# Changing a nanobody against a double zinc ribbon from Planctomycetota

Target, the double zinc ribbon: MLTIGTCRLCGAGPLGLRRCGVCRRVVVLCDECDAAWPTADTGVRPTYSIEGDMPCPGCRASLVSDGSGWATRDEALEASWDIPMDGLREVPANDPAPPLRGN

Starting nanobody, numbered sequentially like the target: QVQLQESGGGLVQPGGSLRLSCAASGSSSPPIIMGWYRQDPGKGRELVALIYLRGVAEYAGSVKGRFTISRDNAKNTVYLEMSSLKPEDTAVYYCNAFFRLSEDLKEYFWGQGTQVTVSS

Modelled complex:
Amino acid sequence: MLTIGTCRLCGAGPLGLRRCGVCRRVVVLCDECDAAWPTADTGVRPTYSIEGDMPCPGCRASLVSDGSGWATRDEALEASWDIPMDGLREVPANDPAPPLRGN
Amino acid sequence: QVQLQESGGGLVQPGGSLRLSCAASGSSSPPIIMGWYRQDPGKGRELVALIYLRGVAEYAGSVKGRFTISRDNAKNTVYLEMSSLKPEDTAVYYCNAFFRLSEDLKEYFWGQGTQVTVSS
Repeated sequence: MLTIGTCRLCGAGPLGLRRCGVCRRVVVLCDECDAAWPTADTGVRPTYSIEGDMPCPGCRASLVSDGSGWATRDEALEASWDIPMDGLREVPANDPAPPLRGN
Repeated sequence: QVQLQESGGGLVQPGGSLRLSCAASGSSSPPIIMGWYRQDPGKGRELVALIYLRGVAEYAGSVKGRFTISRDNAKNTVYLEMSSLKPEDTAVYYCNAFFRLSEDLKEYFWGQGTQVTVSS
């Protein structure tokens, strides 16, 4: 996945560029805590996830629904994501999994 | 295996205060997120508050300014300090915790619930 840095909320997650399968917006999603932002400004309040639903900040559709995925560089550029090279890195990632219930 | 143990619920008069606690056991790492949800009979479950590993908290609008969530990462415990309690705060309160169990596995766990009743 393309990443813009480390999540300040959990301190561990890579902040990945995530393409919404419904509205096709490219957003920021933390691959650890599932918080999401509509832009690279992660200093603002995120859209938080409840039970792994991962709602898109733009349209509220799930960021793990069919047609969603980690954005390619071409998809990010098409969505007007023009991040300087030192602010954008590619790291290995799996797609987020739906939550497993535990009791 | 992860288990969540809730405590601190009970009966209180309007304007009163309660402190809920939830301790997580069975994991070597702290939870990524801890939080509290509540449910009235016949209604869906709603978020009350959550707290991220680094201490950032989020609140439902109906409790903001009256409730405070905090966590002790050394004890894997979350607290909910509830003040200025109203009858509409009456519900079963559920602890929730979100863990990374392995590189490929993240999982939500739920407590059994604790009753909070606000009644004159």

Every structure and outcome here is a model's prediction, not an experimental result.

## I32H, D104N and F109Y

I32H in CDR1, with D104N and F109Y in CDR3, was predicted to make the binder bind far worse than the starting baseline. I32 had rested against target E32 and C33, while the other two residues made little or no contact. The variant had no reliable pose, so the cause was unclear, although a polar ring may have fitted poorly at position 32. The baseline stayed.

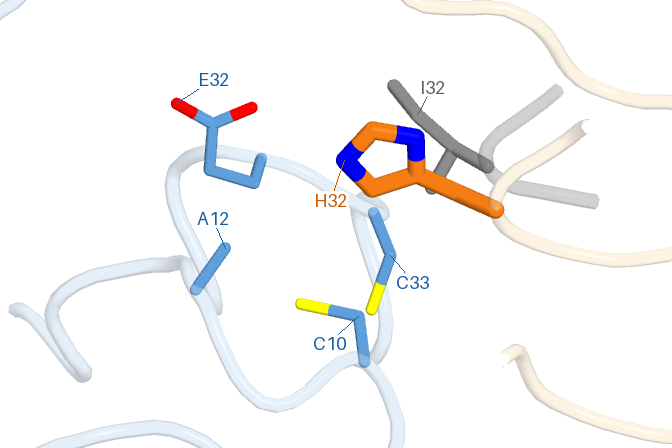
I32H beside target C10, E32 and C33, with the old side chain gray, the new one orange and target residues blue. These views use one predicted model apiece and draw its polar contacts as dashes; some don't hold up in repeat predictions, and the text doesn't count them.

## Y52M, F98T and K106R

Modeling suggested that Y52M in CDR2, with F98T and K106R in CDR3, greatly loosened binding. Y52 had lain against target L9, C33 and A35, and F98 had only grazed the surface. K106 had hydrogen-bonded to the backbone of target D31 and E32 and formed a salt bridge with D34. No dependable pose emerged, perhaps because two separate anchors were altered. The changes were dropped.

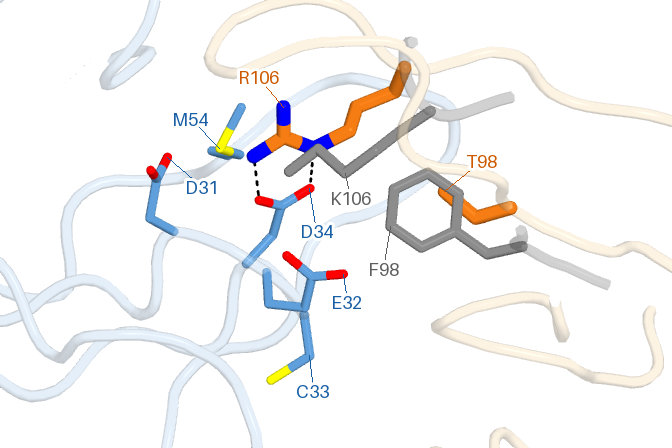
K106R and F98T near target D31, E32, C33 and D34.

## Y52F and D104N

With Y52F and D104N, the binder was expected to bind about as tightly as before. F52 kept target L9 and C33 and traded A35 for Y48, while N104 lost a faint contact with target N94. Gains and losses elsewhere may have balanced out. The tyrosine hydroxyl seemed dispensable here, but the baseline was retained.

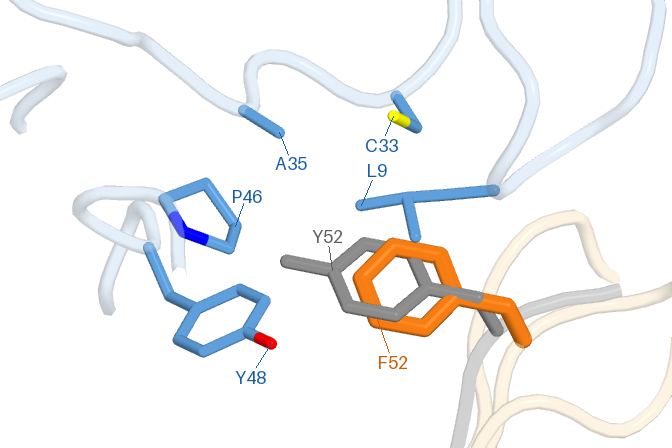
Y52F among target L9, C33, A35 and Y48.

## R54L, F98Y and D104N

With R54L in CDR2, F98Y and D104N in place, the modeled binder appeared to outbind the baseline by a wide margin. L54 preserved the backbone hydrogen bond to target L9 and the packing on L9, C10 and G11, an uncharged patch that plausibly suited leucine better than arginine. Y98 gained packing and a hydrogen bond with target D34, and N104 hydrogen-bonded to target N94. No single change could be credited, and all three entered the baseline.

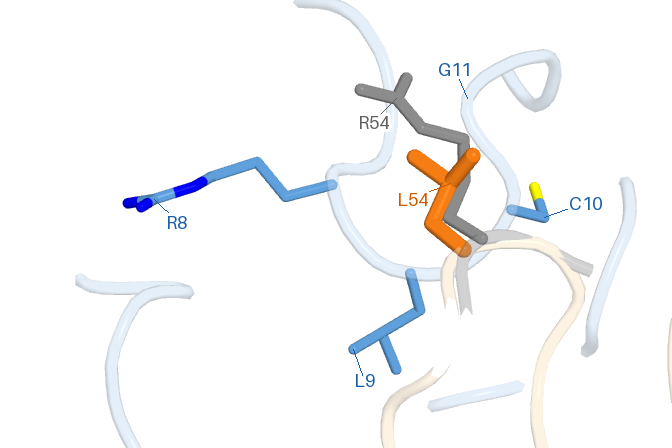
R54L beside target R8, L9, C10 and G11.

## I32A and I33M

The CDR1 changes I32A and I33M were predicted to improve binding. A32 still touched target E32 and C33, whereas M33 only brushed C33, on which isoleucine had packed. The binder's Y98 now reached that cysteine too. Removing branched side chains may have let the loop settle, though the contacts did not clearly explain the gain. This variant became the baseline.

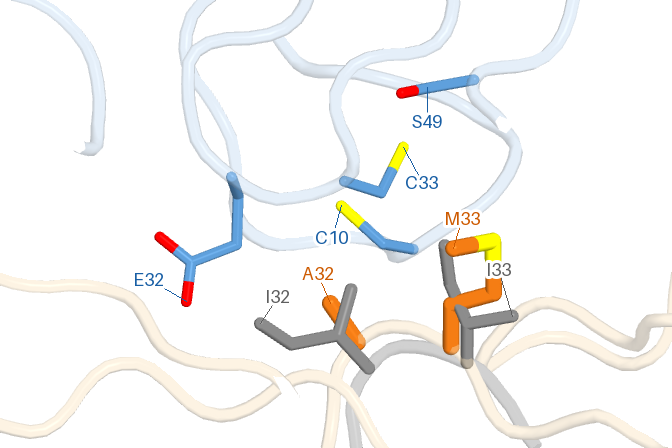
I32A and I33M near target C10, E32, C33 and S49.

## L53V and Y98G

The modeled complex suggested that L53V in CDR2 and Y98G loosened binding considerably. V53 touched target C10 as leucine had, but G98 gave up the tyrosine's contacts with target C33 and D34. Glycine allows many backbone shapes and may have left CDR3 too flexible, though its effect was not isolated. Neither change was kept.

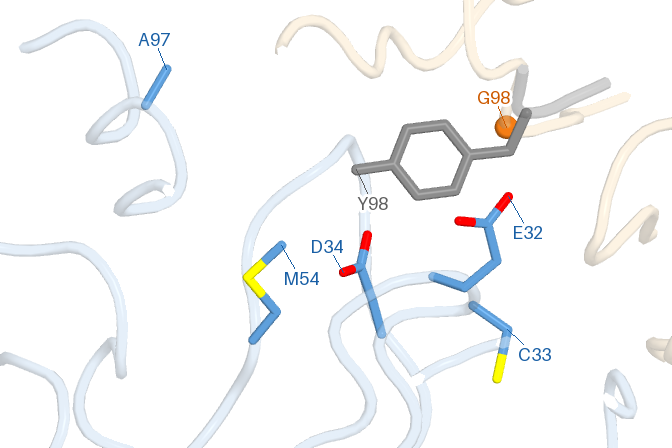
Y98G near target E32, C33 and D34.

## Y52L and Y108T

With Y52L and the CDR3 change Y108T, the binder was expected to bind much less tightly. Y52 had covered target L9, C33 and A35. Y108 had packed on target E51, G52 and L100 and hydrogen-bonded to the G52 backbone. The variant found no convincing pose, possibly because the smaller side chains could not replace those broad rings. The baseline held.

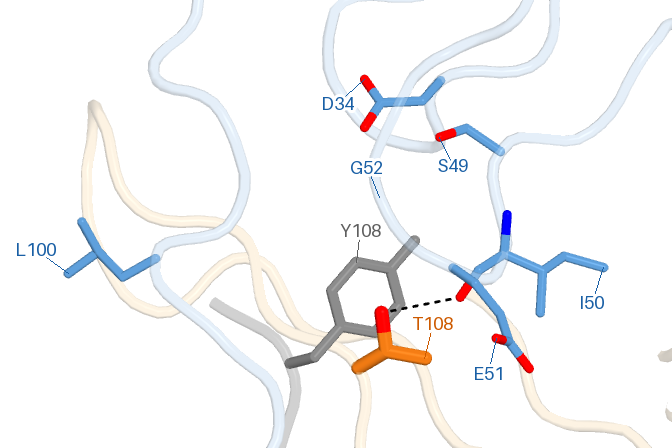
Y108T near target D34, S49, E51 and G52.

## Y98P and N104D

With Y98P and N104D in place, the binder was predicted to outbind the baseline. P98 surrendered the contacts with target C33 and D34 and merely grazed E32, while D104 packed on target N94 instead of hydrogen-bonding to it. Elsewhere, the binder's A32 reached target C10, M33 settled on C33, and framework Y37 hydrogen-bonded to the E51 backbone.

Glycine had lost the same tyrosine contacts in a variant that fared badly. Proline restricts the backbone, so loop shape may have mattered more than direct contact at position 98. Both changes were carried forward.

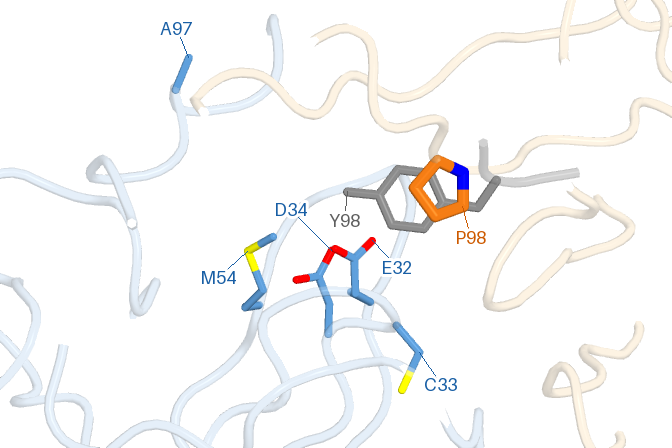
Y98P near target E32, C33 and D34.

## M33L, D104N and K106D

Together, M33L, D104N and K106D made predicted binding far worse. L33 still packed on target C33, and N104 slipped away from target N94. D106 lost the lysine's hydrogen bond to target D31 and salt bridge with D34, and put a negative charge beside E32. Repulsion from this acidic stretch was the likeliest cause, and the variant was set aside.

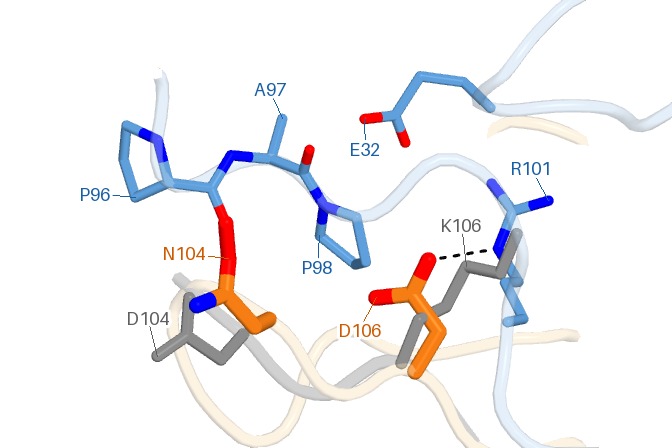
K106D and D104N near target E32, A97 and R101, with the old binder laid onto the new pose.

## N96R, K106N and Y108F

Modeling suggested that the CDR3 changes N96R, K106N and Y108F sharply loosened binding. The pose shifted, and R96 hydrogen-bonded to target S49 where asparagine had made little contact. N106 bonded to the backbone of target D31 and E32 but could not form the D34 salt bridge. F108 packed on target C33 and D34 but lacked the hydroxyl that had bonded to D34 and S49. The new contacts apparently did not repay these losses, and the baseline stayed.

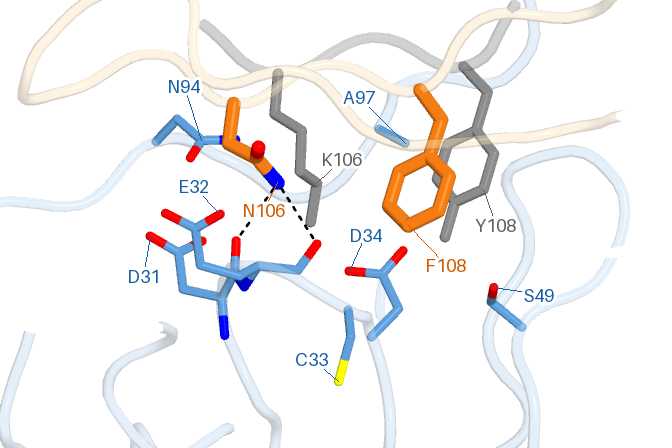
K106N and Y108F near target D31, E32, D34 and S49.

## L53Y, L54P and Y108H

With L53Y, L54P and Y108H, the binder was expected to bind far less tightly. The two leucines had covered the target's L9 to G11 loop, and Y108 had linked target D34 and S49. Added bulk, a constrained backbone or a shorter ring could each have disturbed the fit, but without a trustworthy pose the cause remained open. All were discarded.

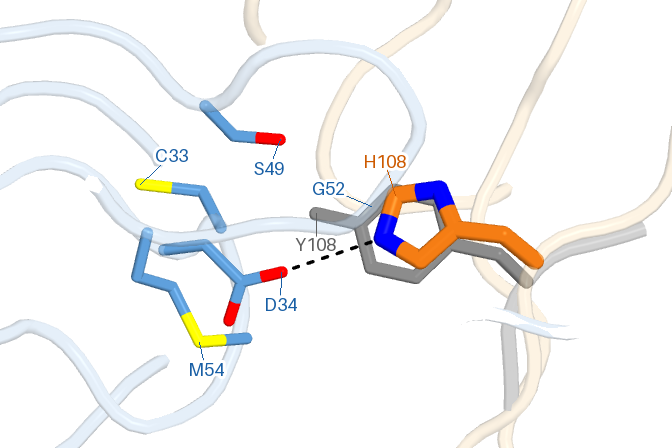
Y108H near target D34, S49 and G52.

## L54D and K106R

With L54D and K106R in place, the binder appeared in the model to fall far short of the baseline, and no pose was reliable. Aspartate would bring a charge to the leucine's site on target L9, C10 and G11. Arginine kept the lysine's charge, but its broad tip may have fitted less well among target D31, E32 and D34. The baseline was unchanged.

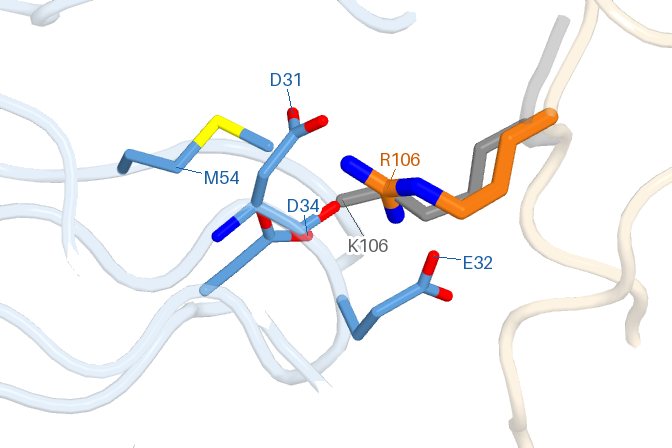
K106R near target D31, E32 and D34, with the variant laid onto the earlier design's pose.

## L50Y and R100H

L50Y in CDR2 and R100H in CDR3 were predicted to make binding much worse. Y50 still packed on target Y48, but the pose moved and the binder's Y37 lost target E51. R100 had formed salt bridges with target D31 and E32, whereas H100 made only a hydrogen bond to E32. Shorter and mostly neutral, histidine was probably a poor partner for these acids. Neither change was adopted.

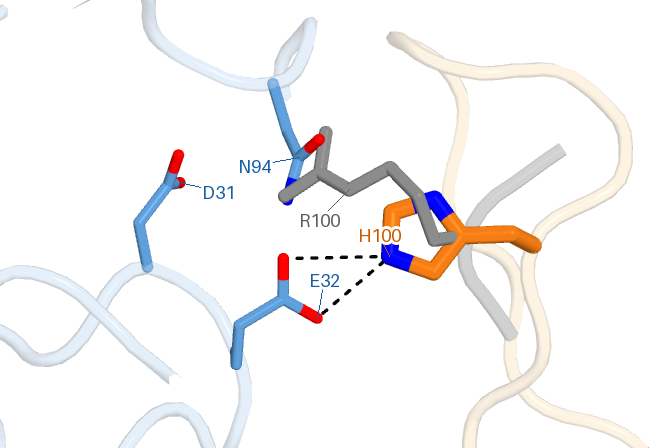
R100H near target D31, E32 and N94.

## Y52W and D104N

The modeled complex suggested that Y52W and D104N loosened binding. W52 kept target L9, C33 and P46 but exchanged A35 for Y48, and N104 retained only a glancing contact with target N94. The larger ring may have sat less snugly, although either change could have been responsible. The baseline stood.

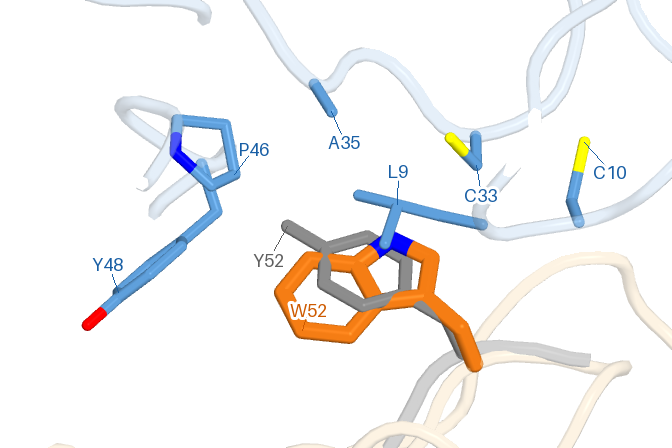
Y52W among target L9, C33, A35, P46 and Y48.

## A32L, Y52M and L54M

With A32L, Y52M and L54M, the binder was expected to bind much more weakly. The original residues had all packed around target L9, C10 and C33, and their replacements yielded no credible pose. Leucine may have crowded the alanine's site, while flexible methionine may have been a poor substitute for the ring at position 52. The variant was dropped.

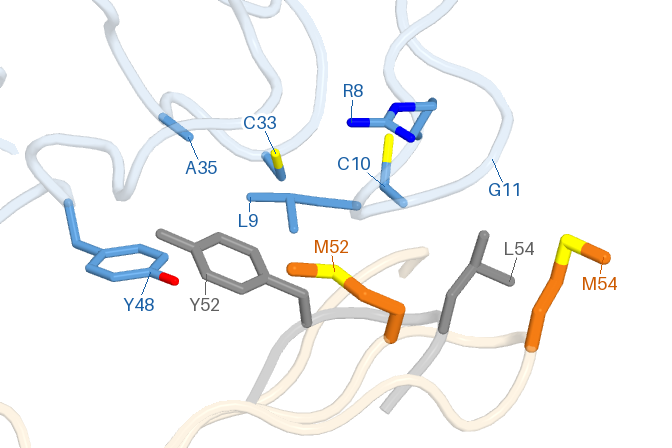
Y52M and L54M near target L9, C10, G11 and C33.

## Y52F and L54P

With Y52F and L54P in place, the modeled binder appeared to underperform the baseline. F52 exchanged target A35 and P46 for Y48. P54, which has no backbone NH, lost the hydrogen bond to target L9 and the packing on G11. Since Y52F had been tolerated earlier, proline was the likelier cause. The baseline remained.

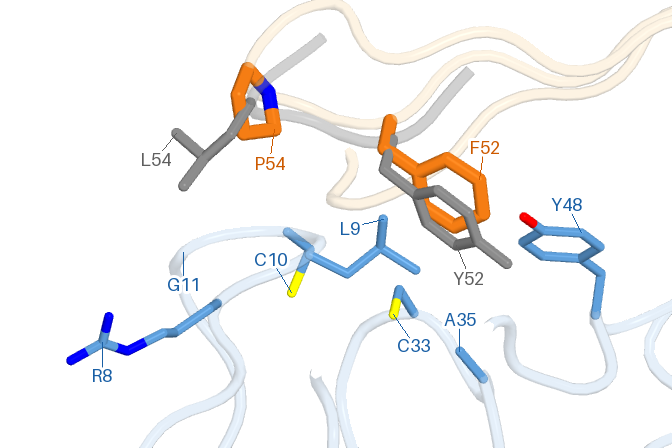
Y52F and L54P near target L9, G11, A35 and Y48.

## L53I and Y108R

L53I and Y108R made the binder's predicted binding far worse. I53 kept target C10, and R108 formed a salt bridge with target D34 and a hydrogen bond to S49. However, the tyrosine's packing on D34 and G52 disappeared, the pose shifted, and the binder's L54 left target G11. A complementary charge seemed unable to replace the ring, and both changes were rejected.

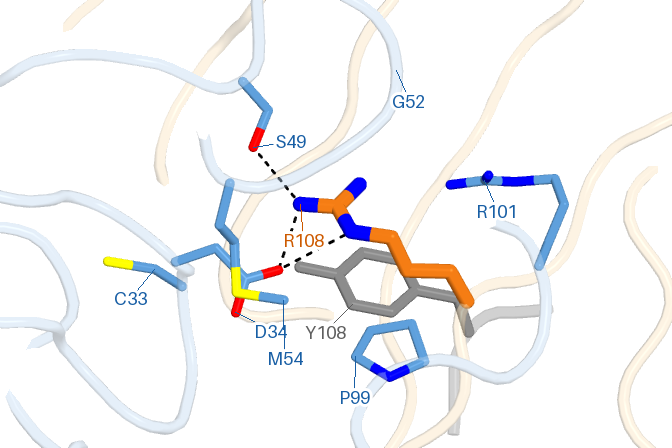
Y108R near target D34, S49, G52 and P99.

## Y52K and L53I

Modeling suggested that Y52K and L53I greatly loosened binding, and it gave no dependable pose. Isoleucine was a modest change from the leucine on target C10. Lysine, however, would put a charge where the ring had met nonpolar target L9, C33, A35 and P46, making it the more plausible cause. The baseline was kept.

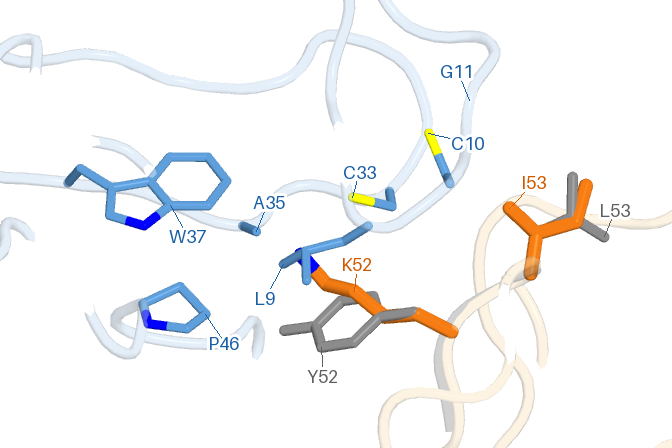
Y52K and L53I near target L9, C10, C33 and A35, with the variant laid onto the earlier design's pose.

## L54P and Y108H

With L54P and Y108H, the binder was expected to bind far less tightly. P54 again lost the backbone bond to target L9. H108 kept a hydrogen bond to target D34 and packing on G52, but no longer reached S49. The drop exceeded that of L54P with Y52F, suggesting that histidine added a cost of its own. Neither change was retained.

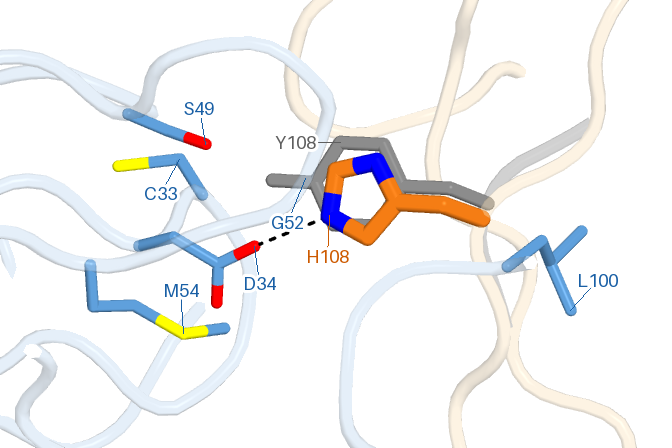
Y108H beside target D34, S49 and G52.

## The resulting design

The best design was the baseline set by Y98P and N104D, which differed from the start by I32A, I33M, R54L and F98P. It had a confidently modeled interface and was predicted to bind far better than the starting nanobody.

Final nanobody: QVQLQESGGGLVQPGGSLRLSCAASGSSSPPAMMGWYRQDPGKGRELVALIYLLGVAEYAGSVKGRFTISRDNAKNTVYLEMSSLKPEDTAVYYCNAPFRLSEDLKEYFWGQGTQVTVSS

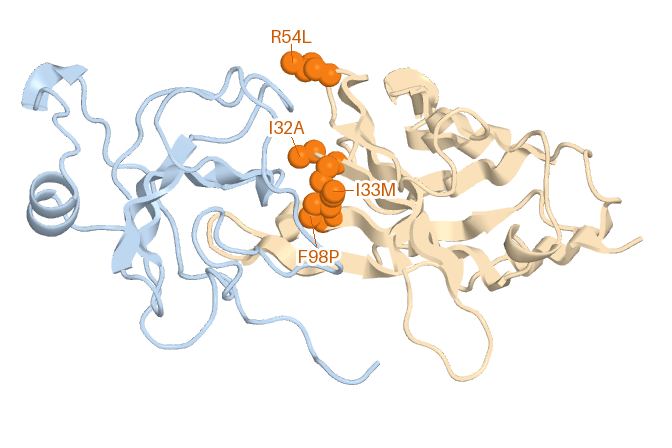
The final complex, with the target pale blue, the binder pale orange and side chains that differ from the start as orange spheres.

## What the predictions favored

Every variant combined changes, so preferences at single positions remained inferences.

Around target L9, C10, G11 and C33, the predictions favored nonpolar packing: small A32, M33, an aromatic ring at position 52, preferably tyrosine, and leucines at 53 and 54. The backbone of L54 also hydrogen-bonded to target L9.

Against the target's acidic D31, E32 and D34, they favored the positive charges of R100 and K106. The binder's Y108 supplied both a ring for packing and a hydroxyl for target D34 and S49, while P98 probably shaped the loop. The binder's L47, L50 and E58 met target Y48, with E58 also pairing with R45, and framework Y37 and W110 rested on target E51.

The predictions argued against nonaromatic residues at binder position 52, proline or aspartate at 54, glycine at 98, and any of the tested replacements for R100, K106 or Y108.